User: A tryptophan sits in a loop at this site on the DUF1801 domain-containing protein from Arthrobacter. How does a 63-residue minibinder meet it?

Target: MEPAEPSALTDYLASLNHPMRSSVQKLREAILSVDPRIRENVKWHSPNFFLRDDFATFNLNRPQAVQVVLHTGAKPKPEHREITVADPRKVLRWAGRNRGVITFPSRAAADAGLEDFTDVVRQWVSQLE

Starting binder: MKEFFENLTDEEIDKVLEFFEDYIIKNKGKFNLTEEEYDLFYAAMVFGPPEYLYEFYKVLFEQ

Structure prediction before any mutation:
């Protein structure tokens, strides 16, 4: 099966000058593996992922860390859409209603946390509908 | 007011963002934010620097 057309994110990552670029690529692939409907783009000069609305955006402003913000988009949603995550390893730092931050302070941490990260994303995505 | 946002901790930033969201929901119909204004909220939510918080504060309260 041929992949979808190259995205703006593919070009972005090819030229990304971040020490953890390889971790960004692995985390991107993990997000995309969760559901074939997930689309990707570049928004605010950062990797971004969406279904009906944006739900995951990278924050690469720290030179030695990768952060992924899980959210439900910029427009507020009804309160009854509370996302819940089984997160025994405390991967997700809740930063508000339906907004959580995952931080990897090194390539080693990102590698070690990849499976737990993918599981958190899967739970998140399953609740966007 | 700008200095207020510059001195917030991460936890305080999170609370400010939740307050902005609740304010938008509570005041639905009192103002219509443009796509660009929602995009500014998006930037504040994802990146959290004081200038985005202050600019969005101005969108909500100084119009």
């Amino acid at each position: 099966m041929e992949p979808a057309e190259p995205s703006a994110l593919t070009d972005y990552l090819a030229s990304l000058n971040h020490p953890m670029r390889s971790s960004v690529q692995k985390l991107r692939e993990a997000i995309l593996s969760v559901d074939p409907r997930i689309r990707e783009n570049v928004k605010w000069h950062s990797p971004n992922f969406f279904l009906r609305d944006d739900f995951a955006t990278f924050n690469l402003n720290r030179p030695q860390a990768v952060q992924v913000v899980l959210h439900t988009g910029a427009k507020p949603k009804p309160e009854h859409r509370e996302i819940t995550v089984a997160d025994p390893r405390k991967v997700l730092r809740w930063a508000g209603r339906n907004r959580g931050v995952i931080t990897f302070p090194s390539r080693a941490a990102a590698d070690a946390g990849l499976e737990d990260f993918t599981d958190v994303v899967r739970q998140w995505v399953s609740q966007l509908e | 007011m700008k200095e207020f946002f510059e001195n917030l901790t991460d936890e305080e930033i999170d609370k400010v963002l939740e307050f902005f969201e609740d304010y938008i929901i509570k005041n639905k119909g009192k103002f219509n934010l443009t796509e660009e204004e929602y995009d500014l909220f998006y930037a504040a939510m994802v990146f959290g620097p004081p200038e985005y918080l202050y600019e969005f504060y101005k969108v909500l309260f100084e119009q």

Advisor: Binder residues D39, Y42, A43 and F47 of helix 3 gather around that tryptophan, the target's W44. Helix 2 rests against target P76 and offers acidic side chains to target R93, R97 and R99. All structures and outcomes here are computed from predicted interfaces, with nothing measured.

User: What do the binder mutations D14Q and V46D do?

Advisor: They are expected to reduce affinity sharply, and the mutant cannot be placed reliably. Glutamine removes the charge that pairs D14 with target R93 and R99, while aspartate puts a charge where V46 lies against target T57. Either could be costly.

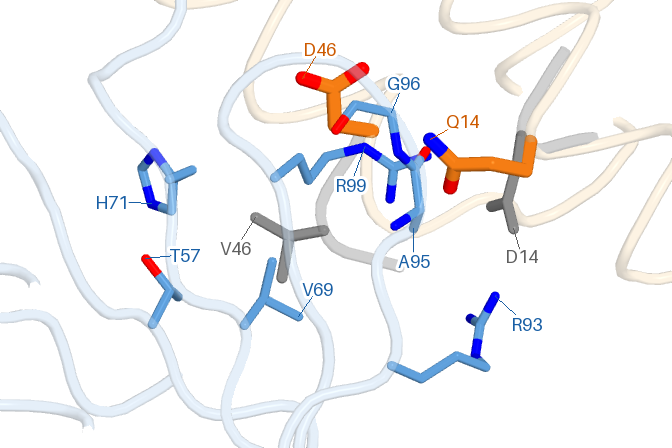
V46D and D14Q overlaid on the earlier pose near target T57, R93 and R99, with old side chains gray, new ones orange and target residues blue. Only one of the repeated predictions is pictured each time, with dashes for its possible hydrogen bonds; the text follows the consensus of the predictions, so the two can differ.

User: What about E12D, E18D and F47Y?

Advisor: A large loss is predicted, with no dependable binding geometry. The shortened acids have little contact to lose, but F47 nestles against target W44, S46 and N59. An added hydroxyl may fit poorly there, though this mutant does not isolate it.

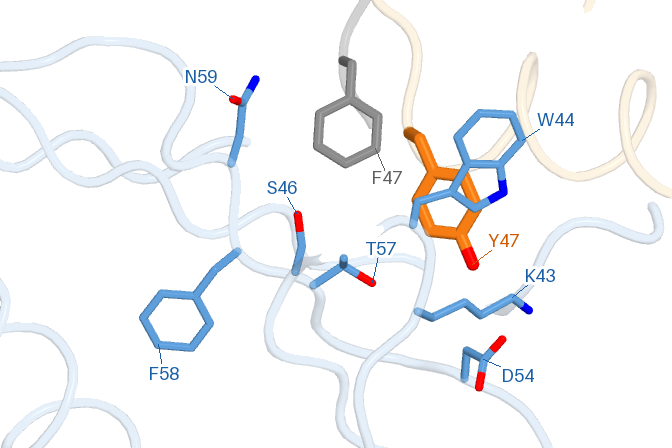
F47Y overlaid on the earlier pose, near target W44, S46 and N59.

User: And L17I with P49K?

Advisor: This pair is expected to enhance affinity greatly, making it the best design so far. In helix 2, L17 only grazes target R99, whereas isoleucine, branched nearer the backbone, packs against it. Loop residue P49 has no lasting contact, and lysine just brushes target N61. Closer packing or a freer loop could contribute; both mutations carry forward.

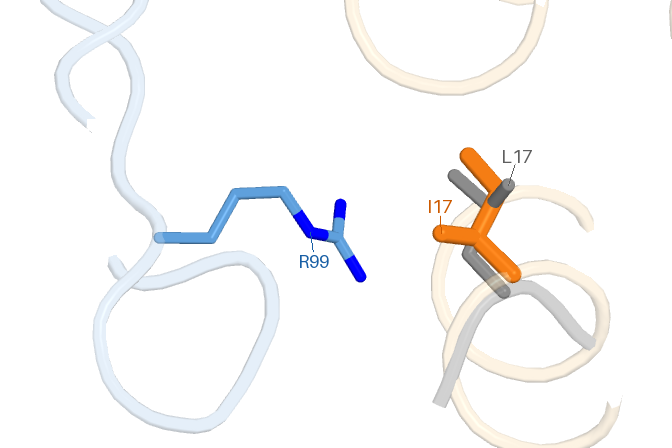
L17I beside target R99.

User: How do D10E, D39E and Y42G fare on that background?

Advisor: Predicted affinity is essentially unchanged, so they are not kept. E10 gains a salt bridge to target R93, and E39 preserves the bonds to target K43 and W44. Glycine gives up Y42's broad packing and its hydrogen bonds to target N48 and T57. New contacts, including binder E18 pairing with target R97, may compensate.

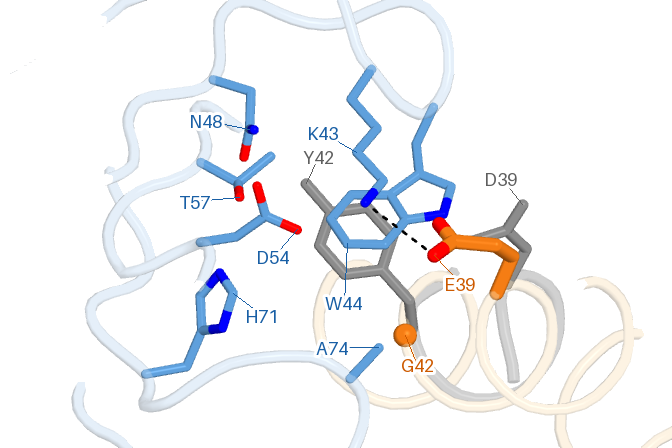
Y42G and D39E near target K43, W44 and T57.

User: Suppose the mutations are E18M, E21F and A43L.

Advisor: That gives a large predicted loss. M18 adds target A95 to its G96 contact, F21 adds target H80 to P76, and L43 stays against target W44. However, binder D39 loses its salt bridge to target K43, and V46 its backbone hydrogen bond to target N59. Extra hydrophobic contact apparently cannot offset the disruption.

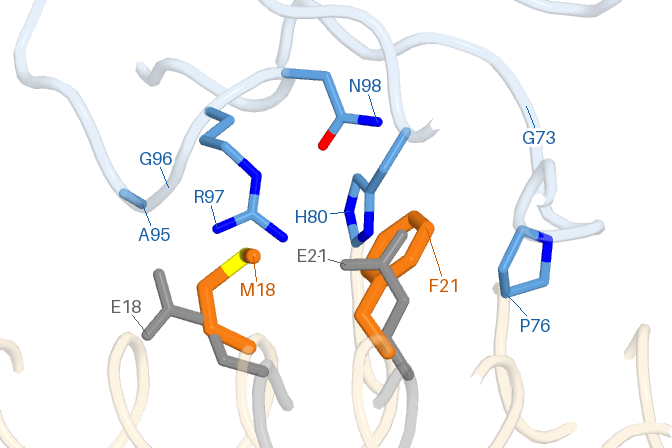
E18M and E21F near target P76, H80, A95 and G96.

User: What happens with I25V and V46H?

Advisor: Affinity is expected to fall steeply, and the binder's placement becomes uncertain. Valine shortens a side chain that reaches target P76 and P78, while histidine brings a bulkier, polar ring to the spot beside target T57. Lost packing and crowding are both plausible.

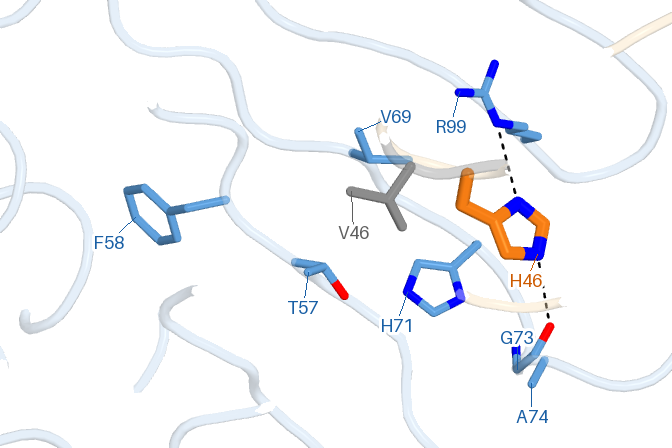
V46H near target T57, V69 and H71.

User: E35L and M45I?

Advisor: The predicted loss is large, with no trustworthy complex to inspect. Leucine cannot make E35's salt bridge to target K75, and branched isoleucine may not follow flexible M45 toward target H71 and R99.

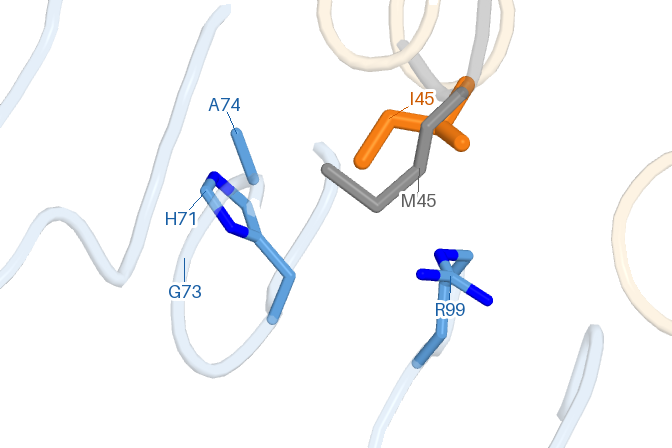
M45I near target H71, A74 and R99.

User: How about L40Q, V46I and K49N?

Advisor: Together they are expected to reduce affinity greatly, leaving the docking unresolved. L40 and K49 only skim target W44 and N61, respectively. Isoleucine enlarges V46 by one carbon beside target T57, where space may be tight, but the other mutations could also matter.

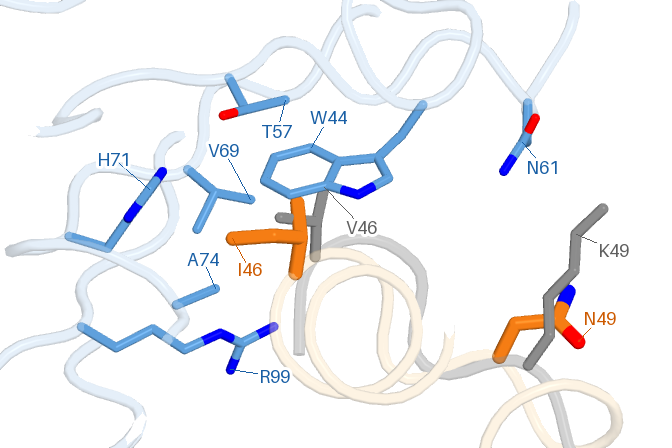
V46I and K49N near target T57, N61 and V69.

User: What comes of N7K and Y54D?

Advisor: Predicted affinity stays about level, and neither is retained. These positions, in binder helices 1 and 4, make no sustained target contact before or after, which probably explains why the new charges matter little.

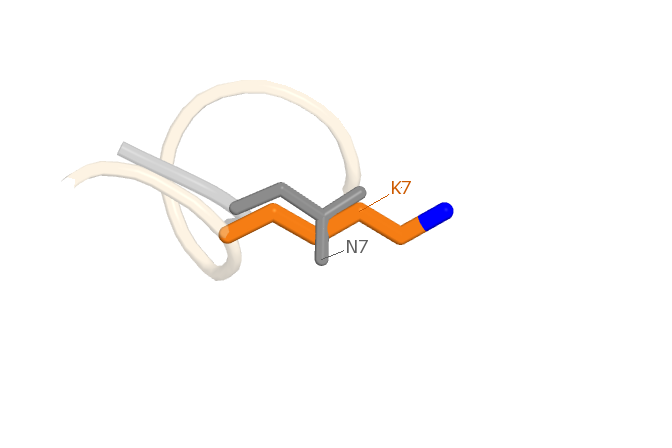
N7K, with no target residue near enough to draw.

User: And A43W with F47V?

Advisor: A steep loss is predicted, without a credible bound arrangement. Both original residues touch target W44. Reversing their small and large sizes could crowd the tryptophan while vacating the space beside target S46 and N59.

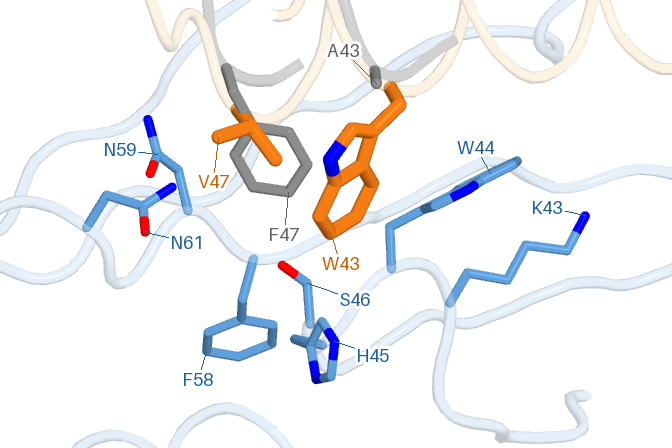
F47V and A43W near target W44, S46 and N59.

User: What do I17V and Y38M change?

Advisor: They are expected to reduce affinity substantially, and their own contacts cannot be assigned. Valine trims the side chain resting on target R99, and methionine removes the ring lying against target A74 and K75. Either may weaken packing.

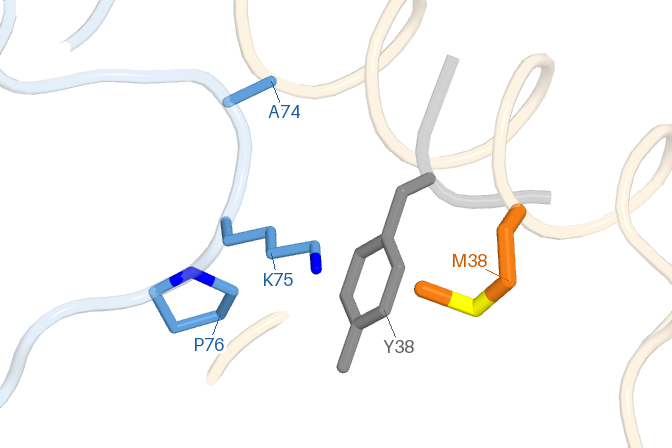
Y38M beside target A74, K75 and P76.

User: Consider D14W and M45L.

Advisor: The result is a large predicted loss. W14 still touches target A95 but forfeits the salt bridge to R93. L45 keeps target R99 and trades H71 for A74. The missing charge pair may contribute, although binder E18 and D22 gain salt bridges to target R97.

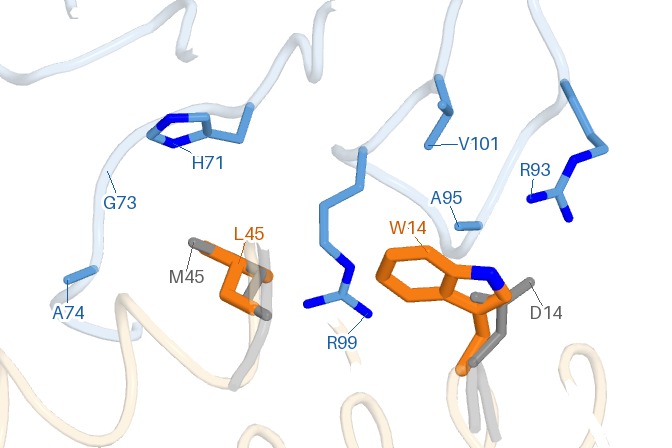
M45L and D14W near target A74, R93, A95 and R99.

User: What about Y42W and V46A?

Advisor: Modelled affinity drops heavily, and no convincing pose emerges. Tryptophan may be too large for Y42's place among target K43, W44, T57 and H71, while alanine offers T57 less surface than valine does.

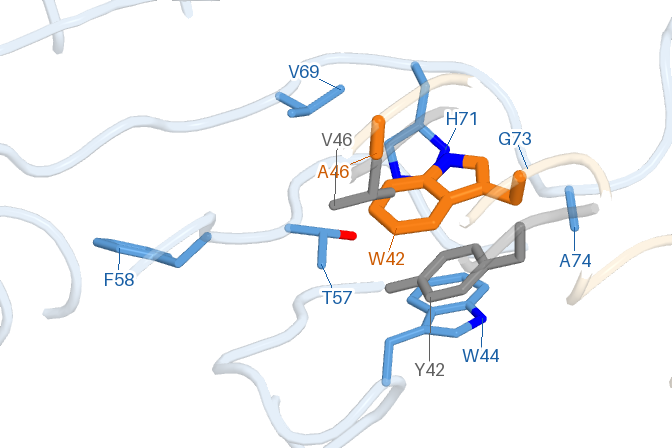
Y42W and V46A near target W44, T57 and H71.

User: F41Y, A43E and F47W?

Advisor: This mutant is expected to reduce affinity severely, with its orientation left in doubt. F41 hardly reaches target A74, so likelier causes are the charge introduced at binder position 43 and the larger ring at 47, both beside target W44.

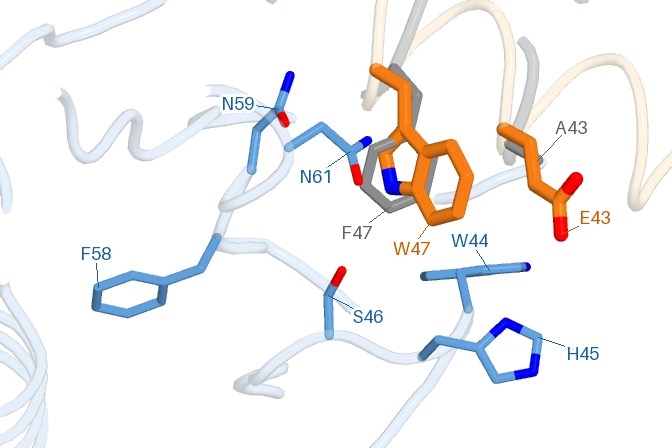
F47W and A43E near target W44, S46 and N59.

User: How does the binder respond to I25L, M45R and F47M?

Advisor: With a large predicted loss. R45 hydrogen-bonds to the backbone of target G73 and A74, and M47 still meets target W44 and N59. But the binder shifts: L25 leaves target P76 and P78, and I17, E18 and I24 lose packing too. The loosening of helix 2 may outweigh the new bonds.

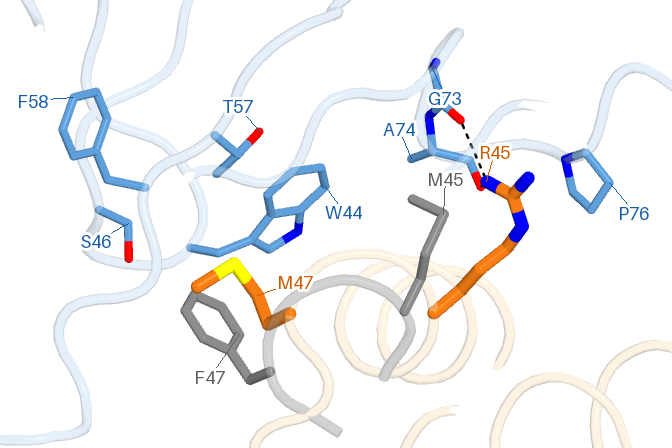
F47M and M45R near target W44, G73, A74 and P76.

User: What if D10E and Y42G come with M45K?

Advisor: They are expected to enhance affinity, and all three enter the best design so far. E10 reaches target R93, while G42 again surrenders the tyrosine's contacts. Unlike methionine, K45 can donate side-chain hydrogen bonds, and it engages the backbone of target G73 and A74, leaving H71 but keeping R99. D10E and Y42G are neutral alongside D39E, which points toward lysine, although D39E's absence clouds the comparison.

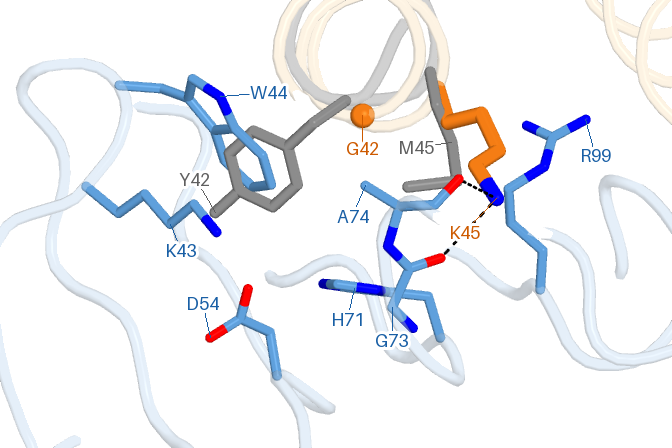
Y42G and M45K near target W44, G73, A74 and R99.

User: From there, what do A43G and K49M do?

Advisor: A loss of affinity is predicted. Without alanine's methyl group, position 43 scarcely meets target W44, and a glycine next to G42 may destabilize helix 3. M49 brushes target N61 just as lysine does, so A43G seems the likelier cause.

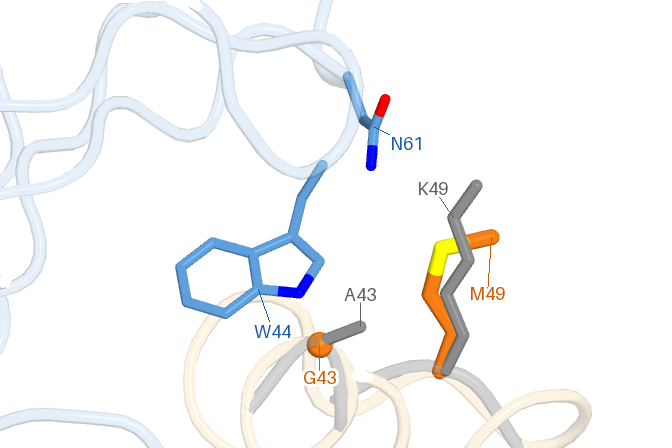
A43G and K49M beside target W44 and N61.

User: And E18A, E21H and A43M?

Advisor: These are expected to reduce affinity markedly. A18 abandons target G96, the R97 backbone and the R99 salt bridge, while H21 leaves target P76. M43 still touches target W44, but binder D39 loses its salt bridge to target K43. The mutant containing A43L loses it too, suggesting that bulk here displaces D39.

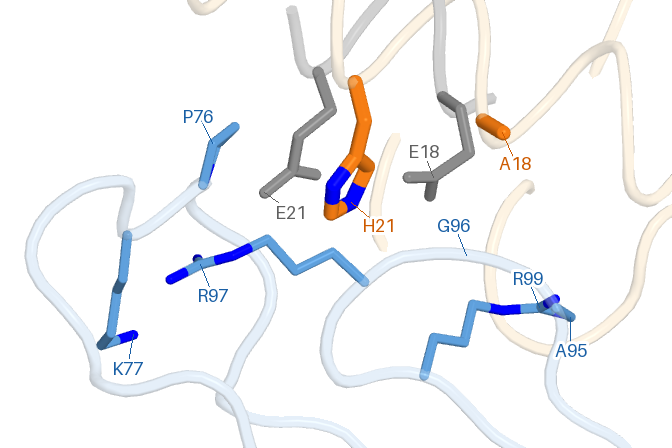
E18A and E21H near target P76, G96, R97 and R99.

User: Which design comes out best overall?

Advisor: The one carrying D10E, L17I, Y42G, M45K and P49K, with a confidently modelled interface and a large predicted gain over the start.

Its sequence: MKEFFENLTEEEIDKVIEFFEDYIIKNKGKFNLTEEEYDLFGAAKVFGKPEYLYEFYKVLFEQ

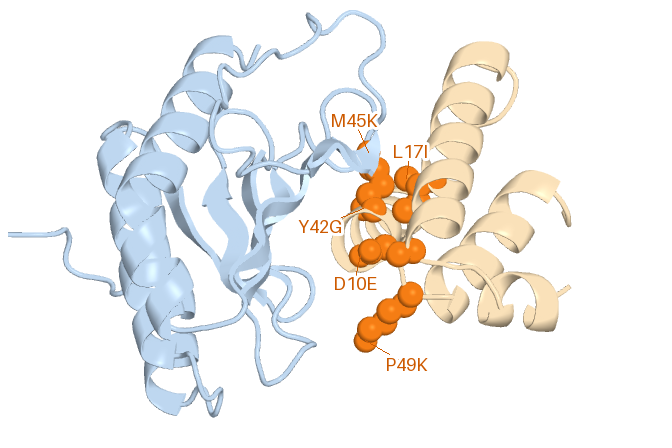
The final complex, with the target pale blue, the binder pale orange and side chains that differ from the start as orange spheres.

User: What does this target want from a binder?

Advisor: On helix 2, the predictions favor acids at 10, 14 and 18 facing target R93 and R99, isoleucine at 17 against R99, and E21, I24 and I25 around target P76. On helix 3, they favor acids at 35 and 39 for target K75 and K43, tyrosine at 38 against K75 and P76, and lysine at 45, accompanied by glycine at 42, for the backbone of target G73 and A74.

Around target W44, they favor a closely fitted hydrophobic set: alanine at 43, valine at 46 and phenylalanine at 47. Every mutant altering one of these shows a predicted loss, though always with other mutations present. The predictions therefore argue against resizing or charging that set, and against trading the salt-bridging acids for uncharged side chains.